# Fitting a nanobody to the strands and loops of DUF1508

An arginine reaches out from a strand near the N-terminus of our target, a bacterial DUF1508 domain-containing protein. Its long side chain offers a partner both hydrogen bonds and a surface to lie against. It belongs to a site made of strands and loops, against which a series of nanobody variants was ranked.

Target sequence: MGKFVITKRSNGEFQFNLKAGNGQTILASEGYSAKSSCESGIESVRKNAQDESKFEKKTSSNGKFHFNLKATNGQIIGTSEMYESTSTRDNGIESVQKNAPDATVEDQS

Starting nanobody: QLQLVESGGGLVQAGGSMRLSCAASRNIYYYYVGWHRQAPGKQRELVAKIFDEGTYYADSVKGRFTISRDNTKNTVYLQMNSLKVEDTAVYYCAASHVMSNKYYWGQGTQVTVSS

In silico complex, binder last:
């Protein structure tokens, strides 16, 4: 079962990571100054992950593949790990869509 | 491990413009990079942040400041227009890797806006 894990960065910001059932981080957020903003980001991921058009496929400057998940206003609400192929990147998108709607929240902050 | 060096600060008259640069010691594509500032007697505040094409601006600078990045030069810029005396502060570049909780700071560059 997937889960959102909230941690506190060394600068005091809150970040969530969506983890798949195998513990792999499949989506990481930006840093938030308030925990409530981080929690709102989690809810935005749940909502927007259900819409395939909200996933933006990217090729990094080093030639690896990743994706961003965007909210309706175009803000990036999470980004994936780096993948070695478009196929594994696309599987990562499907994993986020599968895990995000019902994932539990574990607050480690 | 990641080193950030700010440049471009100095003295400018109110209403003027200035561009700050933050040069990184390595590729910063997969980093959130931002500018923070600290005025005398105030807490350090986030001014602007960029990852990929996504940007964030504090309300106090929206419409006046623009953050941008050049991944080929490992450099992030802060273009500051319509400067106000209230923008006077030490400006710090900061970066964090998307998958890491580590946060890196530059040494800061002074921006002084005179009336």
């Amino acid at each position: 079962m997937g889960k959102f894990v909230i941690t506190k960065r060394s600068n005091g910001e809150f970040q969530f990571n969506l983890k798949a059932g195998n513990g792999q981080t499949i989506l990481a957020s930006e840093g938030y100054s308030a925990k409530s903003s981080c929690e709102s980001g989690i809810e935005s991921v749940r909502k927007n992950a259900q819409d395939e058009s909200k996933f933006e496929k990217k090729t990094s400057s080093n030639g690896k593949f990743h994706f961003n998940l965007k909210a309706t206003n175009g803000q990036i609400i999470g980004t994936s790990e780096m993948y070695e192929s478009t196929s594994t990147r696309d599987n990562g998108i499907e994993s986020v869509q599968k895990n995000a709607p019902d994932a539990t929240v574990e607050d480690q902050s | 491990q990641l080193q950030l060096v700010e440049s471009g600060g100095g003295l400018v008259q109110a209403g003027g413009s200035m561009r700050l640069s933050c040069a990184a010691s390595r590729n910063i594509y997969y980093y959130y990079v931002g500018w923070h500032r600290q005025a005398p007697g105030k807490q350090r505040e986030l001014v602007a942040k960029i990852f990929d094409e996504g940007t964030y601006y504090a309300d106090s600078v929206k419409g006046r400041f623009t953050i941008s990045r050049d991944n080929t030069k490992n450099t992030v810029y802060l273009q500051m227009n319509s400067l106000k005396v209230e923008d006077t502060a030490v400006y710090y570049c900061a970066a964090s890797h998307v998958m890491s909780n580590k946060y890196y700071w530059g040494q800061g560059t002074q921006v002084t806006v005179s009336s």

Nothing was measured in a lab: every structure and every effect here was computed. Numbering runs sequentially along each chain, without an antibody scheme. Each step made one or two substitutions in the parent, the best nanobody so far, and was compared with it. All fell in the three binding loops, CDR1, CDR2 and CDR3.

## The CDR1 tyrosines

Step 1 was Y32→N/Y103→H. The binder's Y32 rested on target S29 and E30 and hydrogen-bonded to the E30 backbone, while its Y103 lay against target N11. With these substitutions, the binder was predicted to grip far more loosely than the parent. No reliable pose emerged. Both replacements were smaller and more polar, so lost packing at either site could have been responsible.

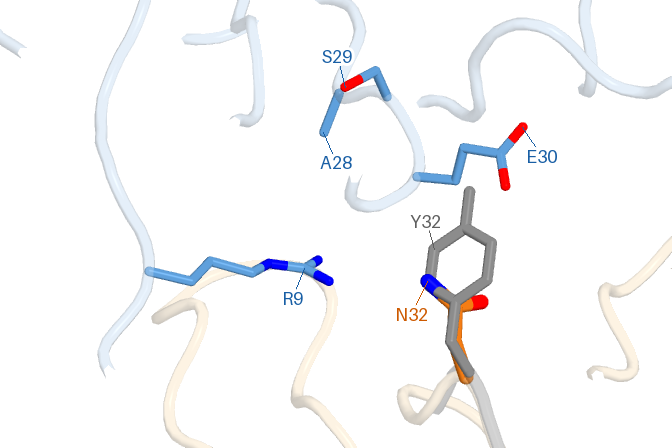
Y32→N laid onto the parent's pose near target S29 and E30, with the old side chain gray, the new one orange and target residues blue. The close-ups each come from a single predicted structure, whose polar contacts are dashed; the text counts only contacts that most of the models share.

Step 2 tried N27→L/Y29→S. The binder's N27 hydrogen-bonded to target S61, and its Y29 sat against target S60, H66 and M82, with a hydrogen bond to H66. Binding was expected to fall steeply, and the variant could not be placed with confidence. Leucine has no side-chain hydrogen-bonding group and serine covers little of a ring's area, so either may have mattered.

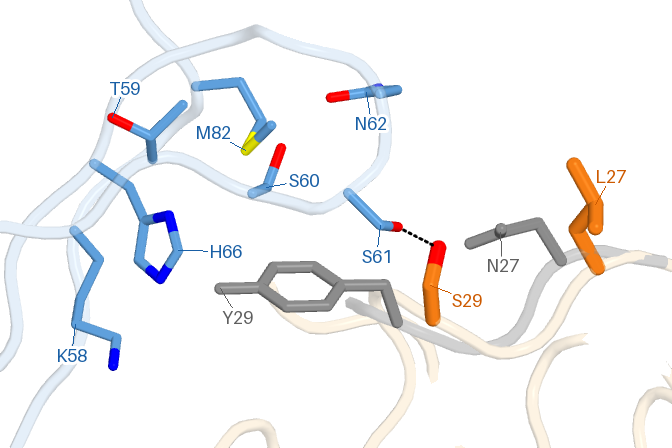
N27→L/Y29→S beside target S60, S61, H66 and M82.

In step 3, Y30→H replaced a tyrosine that hydrogen-bonded to the backbone of target S80 and leaned on M82. The modelled interface weakened. Histidine kept both interactions, so the contacts alone did not explain the loss. Its smaller ring may have fitted less snugly.

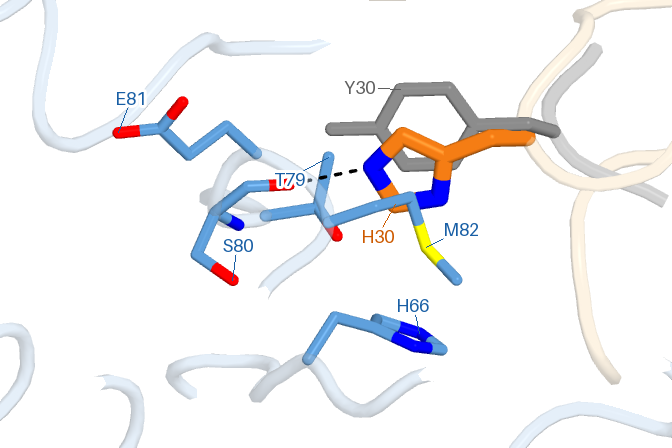
Y30→H near target S80, E81 and M82.

## CDR2 and its neighbors

Step 4 paired Y32→H/G54→D, changing the tyrosine on target S29 and E30 and a glycine that just grazed target I76. The pair badly hurt predicted binding and left no trustworthy pose. A smaller ring might have cost packing, or a new charge might have sat poorly beside the nonpolar isoleucine.

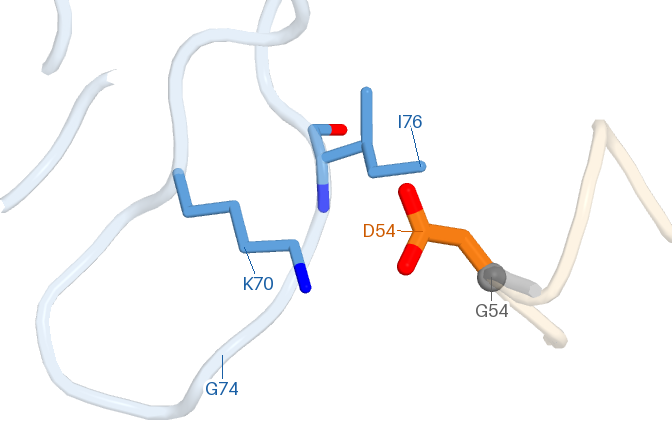
G54→D laid onto the parent's pose, with target K70, G74 and I76.

Step 5 was F51→V/S96→A. The binder's F51 covered target T79, and its S96 hydrogen-bonded to R9, the arginine on the target's N-terminal strand. This variant was computed to bind much more loosely, and its position was uncertain. Valine lacks phenylalanine's reach and alanine lacks serine's hydroxyl, but their effects could not be separated.

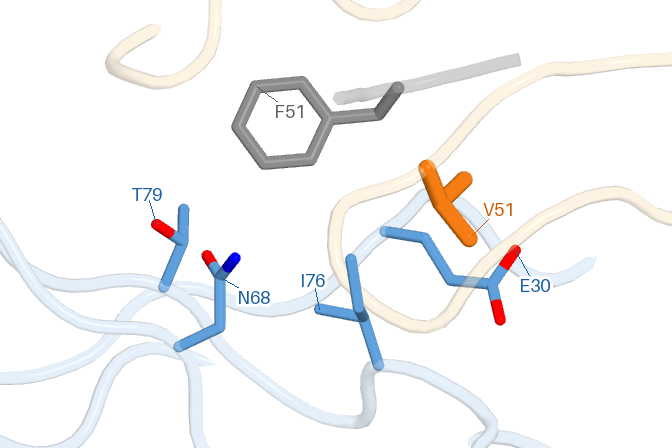
F51→V laid onto the parent's pose, near target N68, I76 and T79.

Step 6, Y32→G/E53→G, removed the ring on target S29 and E30 along with a glutamate that formed a salt bridge to target K58, close to the target's own acidic E56. The predicted grip became far looser, with no dependable pose to inspect. Besides deleting those contacts, two glycines could have made the loops floppier.

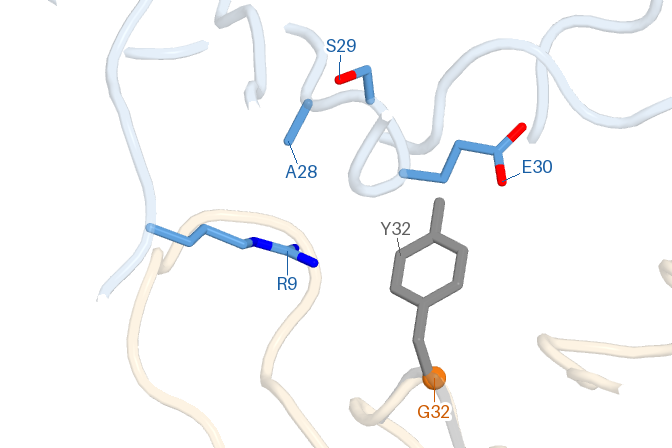
Y32→G laid onto the parent's pose, beside target A28, S29 and E30.

Step 7 tried D52→S/E53→N. Both binder acids formed salt bridges with target K58 while lying near the like charge of target E56. D52 also packed against that lysine and hydrogen-bonded to target N68. Binding was expected to drop sharply, and no convincing complex was found. Attraction to the lysine probably outweighed any repulsion from the neighboring glutamate.

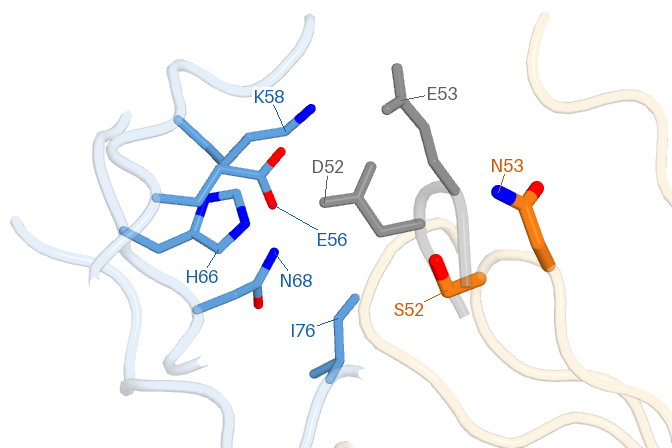
D52→S/E53→N with target E56, K58 and N68.

## Around target S61 and the T79 to M82 stretch

Step 8 was N27→D/Y56→N. The binder's N27 hydrogen-bonded to target S61, whereas its Y56 had no consistent partner. The modelled interface strengthened, and this variant became the parent. D27 kept the bond to the serine, which binder Y29 now also packed against, and N56 brushed target E30 and Q75. A carboxylate may accept that hydrogen bond better than an amide, though removing a bulky tyrosine could also have contributed.

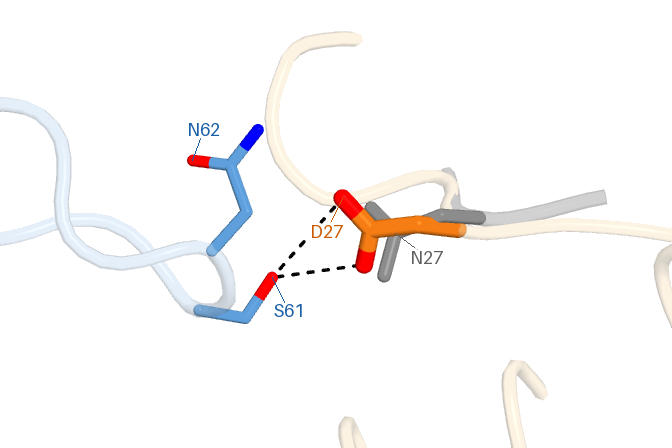
N27→D next to target S61 and N62.

In step 9, Y30→L replaced the tyrosine that bonded to the target's S80 backbone and, in this parent, rested on E81 and M82. It severely hurt predicted binding, and the pose became unreliable. Leucine offers a greasy surface but no polar tip. Taken with the milder loss for histidine, this suggested that the position suited a ring able to hydrogen-bond.

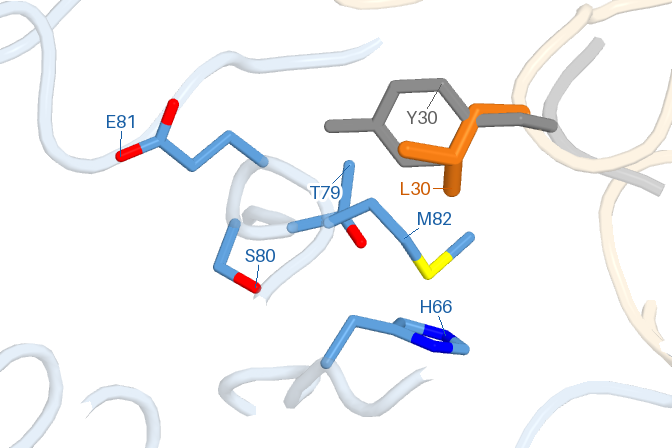
Y30→L near target S80, E81 and M82.

Step 10 made V98→I in CDR3. The valine's backbone hydrogen-bonded to target Q15, and the residue nestled against target T79. The variant was computed to bind far more loosely and could not be confidently positioned. Isoleucine is just one carbon larger and similarly nonpolar, which pointed to a tight limit on space.

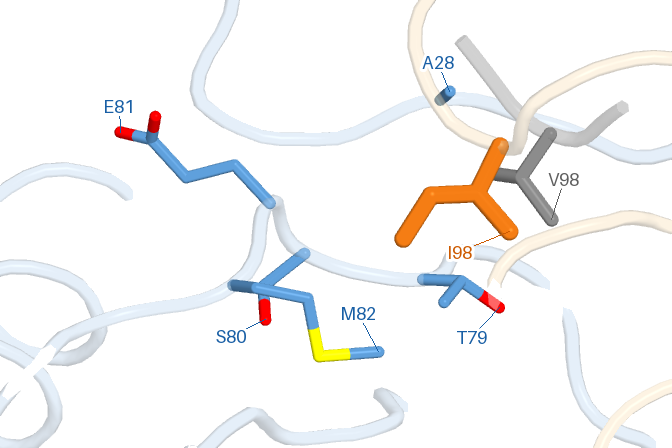
V98→I among target A28, T79, S80 and E81.

## The surfaces at target R9 and T79

Step 11, Y103→F, took the hydroxyl off the ring lying against target N11. The binder was then predicted to grip more tightly, and the substitution was carried forward. F103 stayed on the asparagine, while farther away binder D52 picked up packing on target K58. The local contacts gave no clear explanation, but a hydroxyl with no partner on the target may have been costly to shield from water.

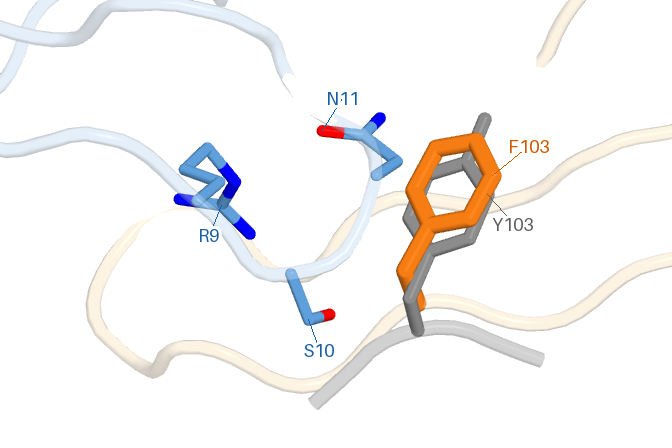
Y103→F beside target R9, S10 and N11.

Step 12 combined V98→Y/N101→H. The valine met target Q15 and T79, while the binder's N101 leaned on target R9 and hydrogen-bonded to the S10 backbone. Expected binding decreased greatly, leaving no credible pose. Crowding by tyrosine would fit the isoleucine result, although the histidine might also have disturbed the loop.

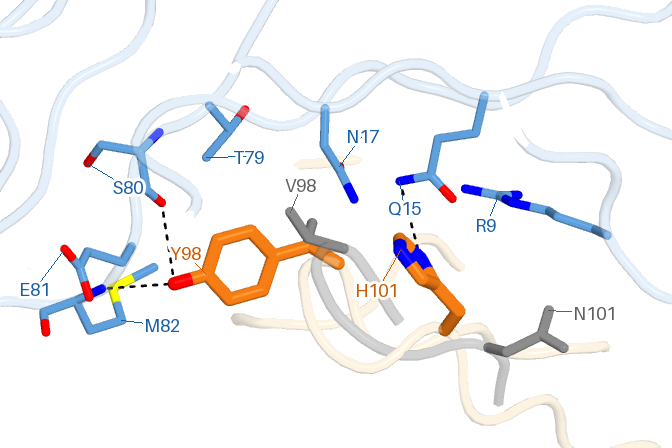
V98→Y/N101→H with target R9, Q15, N17 and T79.

Step 13 made F51→H, exchanging the ring over target T79. The modelled interface weakened greatly. Histidine still reached the threonine, and binder F103 gained contact with target R9. However, the binder's Y29, D52 and M99 lost their packing on target S61, K58 and A28, respectively. Such scattered losses suggested that a large nonpolar ring helped seat the whole nanobody, consistent with the earlier pair that put valine here.

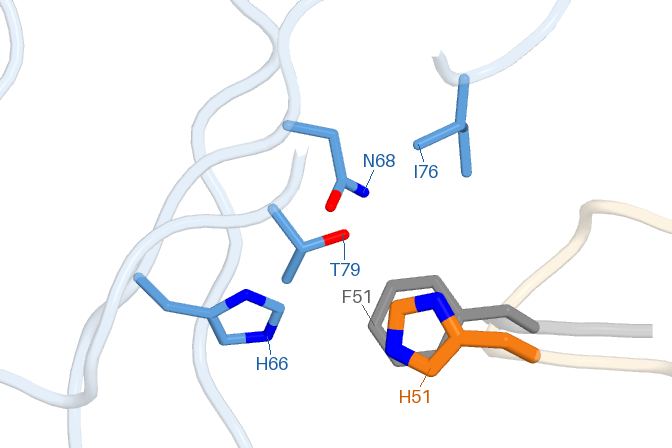
F51→H near target H66, N68, I76 and T79.

Step 14 was S100→E/K102→L. The binder's S100 hydrogen-bonded through its backbone to target R9, which its K102 only skimmed. The pair helped predicted binding and gave the next parent. E100 kept the backbone bond, and L102 made no lasting contact. Binder N101 gained a hydrogen bond to target S10, and binder F103 settled against R9. In exchange, that arginine lost its bond to binder S96 and its packing with N101, and binder M99 moved off target S80.

Adding an acid and removing a lysine plausibly made the loop a better electrostatic match for the arginine, although no salt bridge appeared and neither substitution was tested alone.

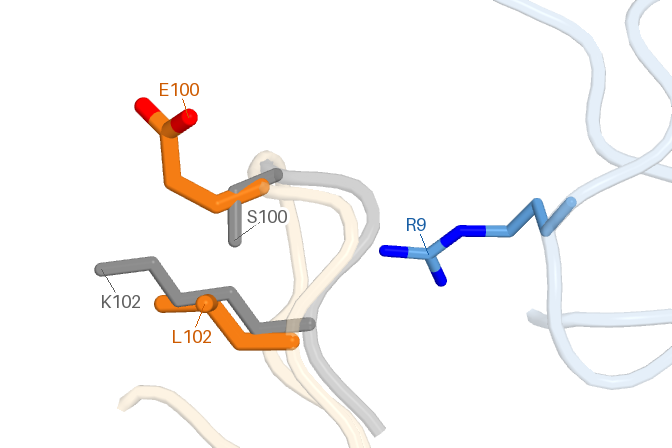
S100→E/K102→L with target R9.

In step 15, H97→A changed another residue whose backbone hydrogen-bonded to target R9. The variant was computed to bind much more loosely. A97 made only glancing contact with the arginine, and binder N101 lost its new bond to target S10. The binder's Y30, S96 and M99 gained contacts with target E81, R9 and S80, respectively, without making up the difference. Since alanine has the same backbone, the histidine side chain may have been holding CDR3 in shape.

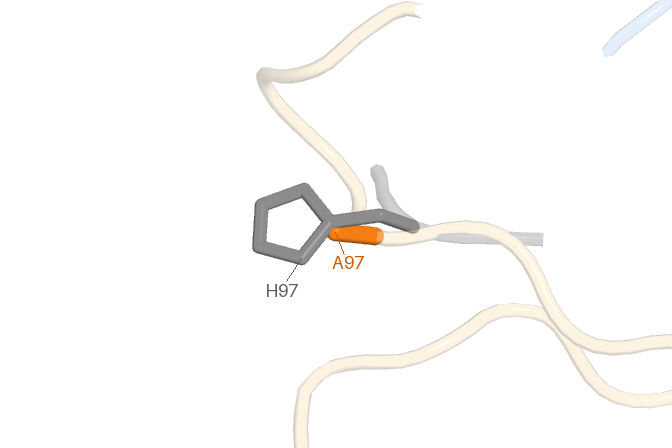
H97→A, with no target residue close enough to be drawn.

## Across target A28, E30 and K58

Step 16 tried D27→N/M99→F. The aspartate hydrogen-bonded to target S61, and the methionine stretched across target T25, A28 and E81. The predicted grip was looser than the parent's. N27 scarcely reached the serine, and binder Y29 stopped packing there, though binder Y30 gained a bond to the target's M82 backbone. F99 touched target A28, S80 and E81 but missed T25. Either the slacker CDR1 contact or the stiffer side chain in CDR3 could have been the cause.

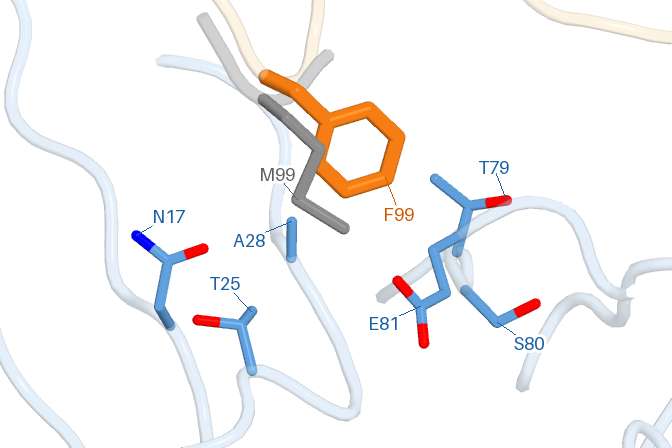
M99→F among target T25, A28, S80 and E81.

Step 17 was M99→F/F103→Y, changing that same methionine and the ring resting on target R9 and N11. Binding was expected to decrease markedly. F99 again left target T25, this time covering A28, T79, S80 and E81. Y103 kept target N11 but lost R9, which binder S96 and N101 contacted instead. Step 11 suggested that the restored hydroxyl explained some of the loss, while the share due to F99 remained uncertain.

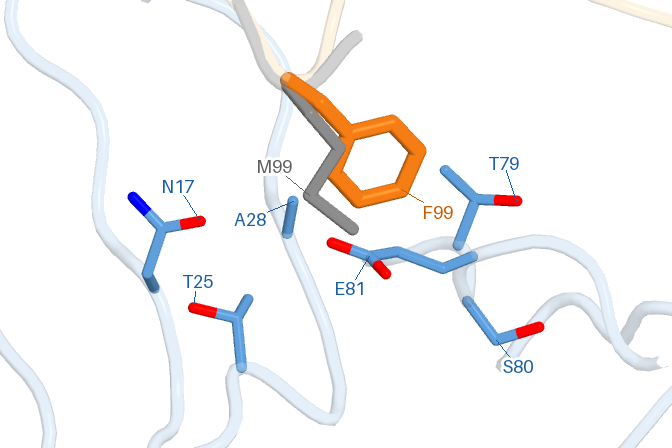
M99→F with target T25, A28, T79 and E81.

Step 18 made Y32→F/D52→W. The tyrosine lay on target E30, and the aspartate held target K58 by a salt bridge and N68 by a hydrogen bond. The modelled interface became far weaker. F32 stayed on the glutamate, while W52 traded those polar interactions for packing on target I76 and T79. Elsewhere, binder K49 gained a salt bridge to target E13, and binder Y29 slipped off target S61. Losing the acid was a likely cost, in line with step 7, but the missing hydroxyl could not be ruled out.

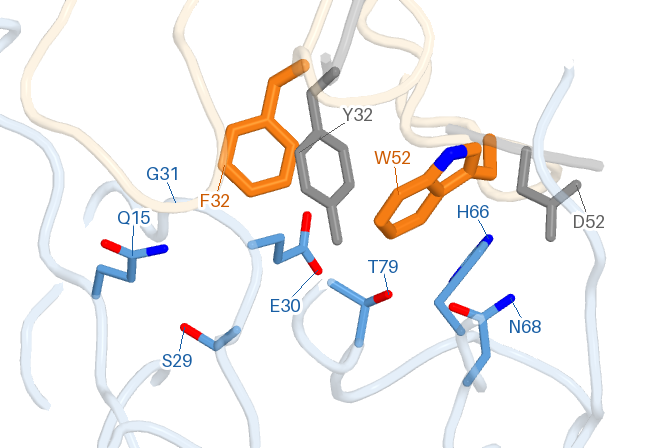
Y32→F/D52→W near target E30, N68 and T79.

## The whole interface

The best design was the variant from step 14, carrying N27→D/Y56→N/S100→E/K102→L/Y103→F. Its predicted binding was far better than that of the starting nanobody, and its interface was modelled with confidence.

Final nanobody: QLQLVESGGGLVQAGGSMRLSCAASRDIYYYYVGWHRQAPGKQRELVAKIFDEGTNYADSVKGRFTISRDNTKNTVYLQMNSLKVEDTAVYYCAASHVMENLFYWGQGTQVTVSS

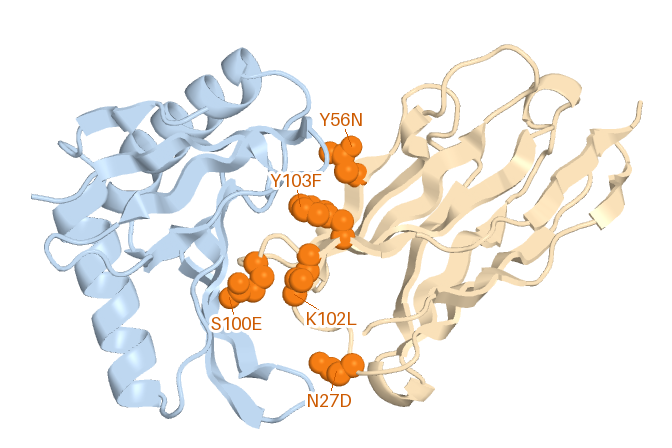
The final complex, with the target pale blue, the binder pale orange and side chains that differ from the start shown as orange spheres.

In CDR1, the predictions favored tyrosines: Y29 against target S60, S61, H66 and M82, Y30 bonding to the target's S80 backbone, and Y32 on target E30. Only Y30 was tested alone. An aspartate at binder position 27, facing target S61, was favored in company with N56.

In CDR2, they favored a nonpolar ring at position 51 over target T79, and acids at 52 and 53 beside target K58 despite the nearby like charge. Binder K49, never varied, supplied a salt bridge to target E30.

In CDR3, they favored histidine at 97, a compact valine at 98 and phenylalanine over tyrosine at 103. Paired substitutions also pointed to a flexible methionine at 99 and a more negative loop around target R9, with glutamate at 100 and leucine at 102.

The changes to avoid, by these predictions, were shrinking the contacting rings, neutralizing the CDR2 acids, enlarging V98 and trimming H97 just because its hydrogen bond to the target came from the backbone.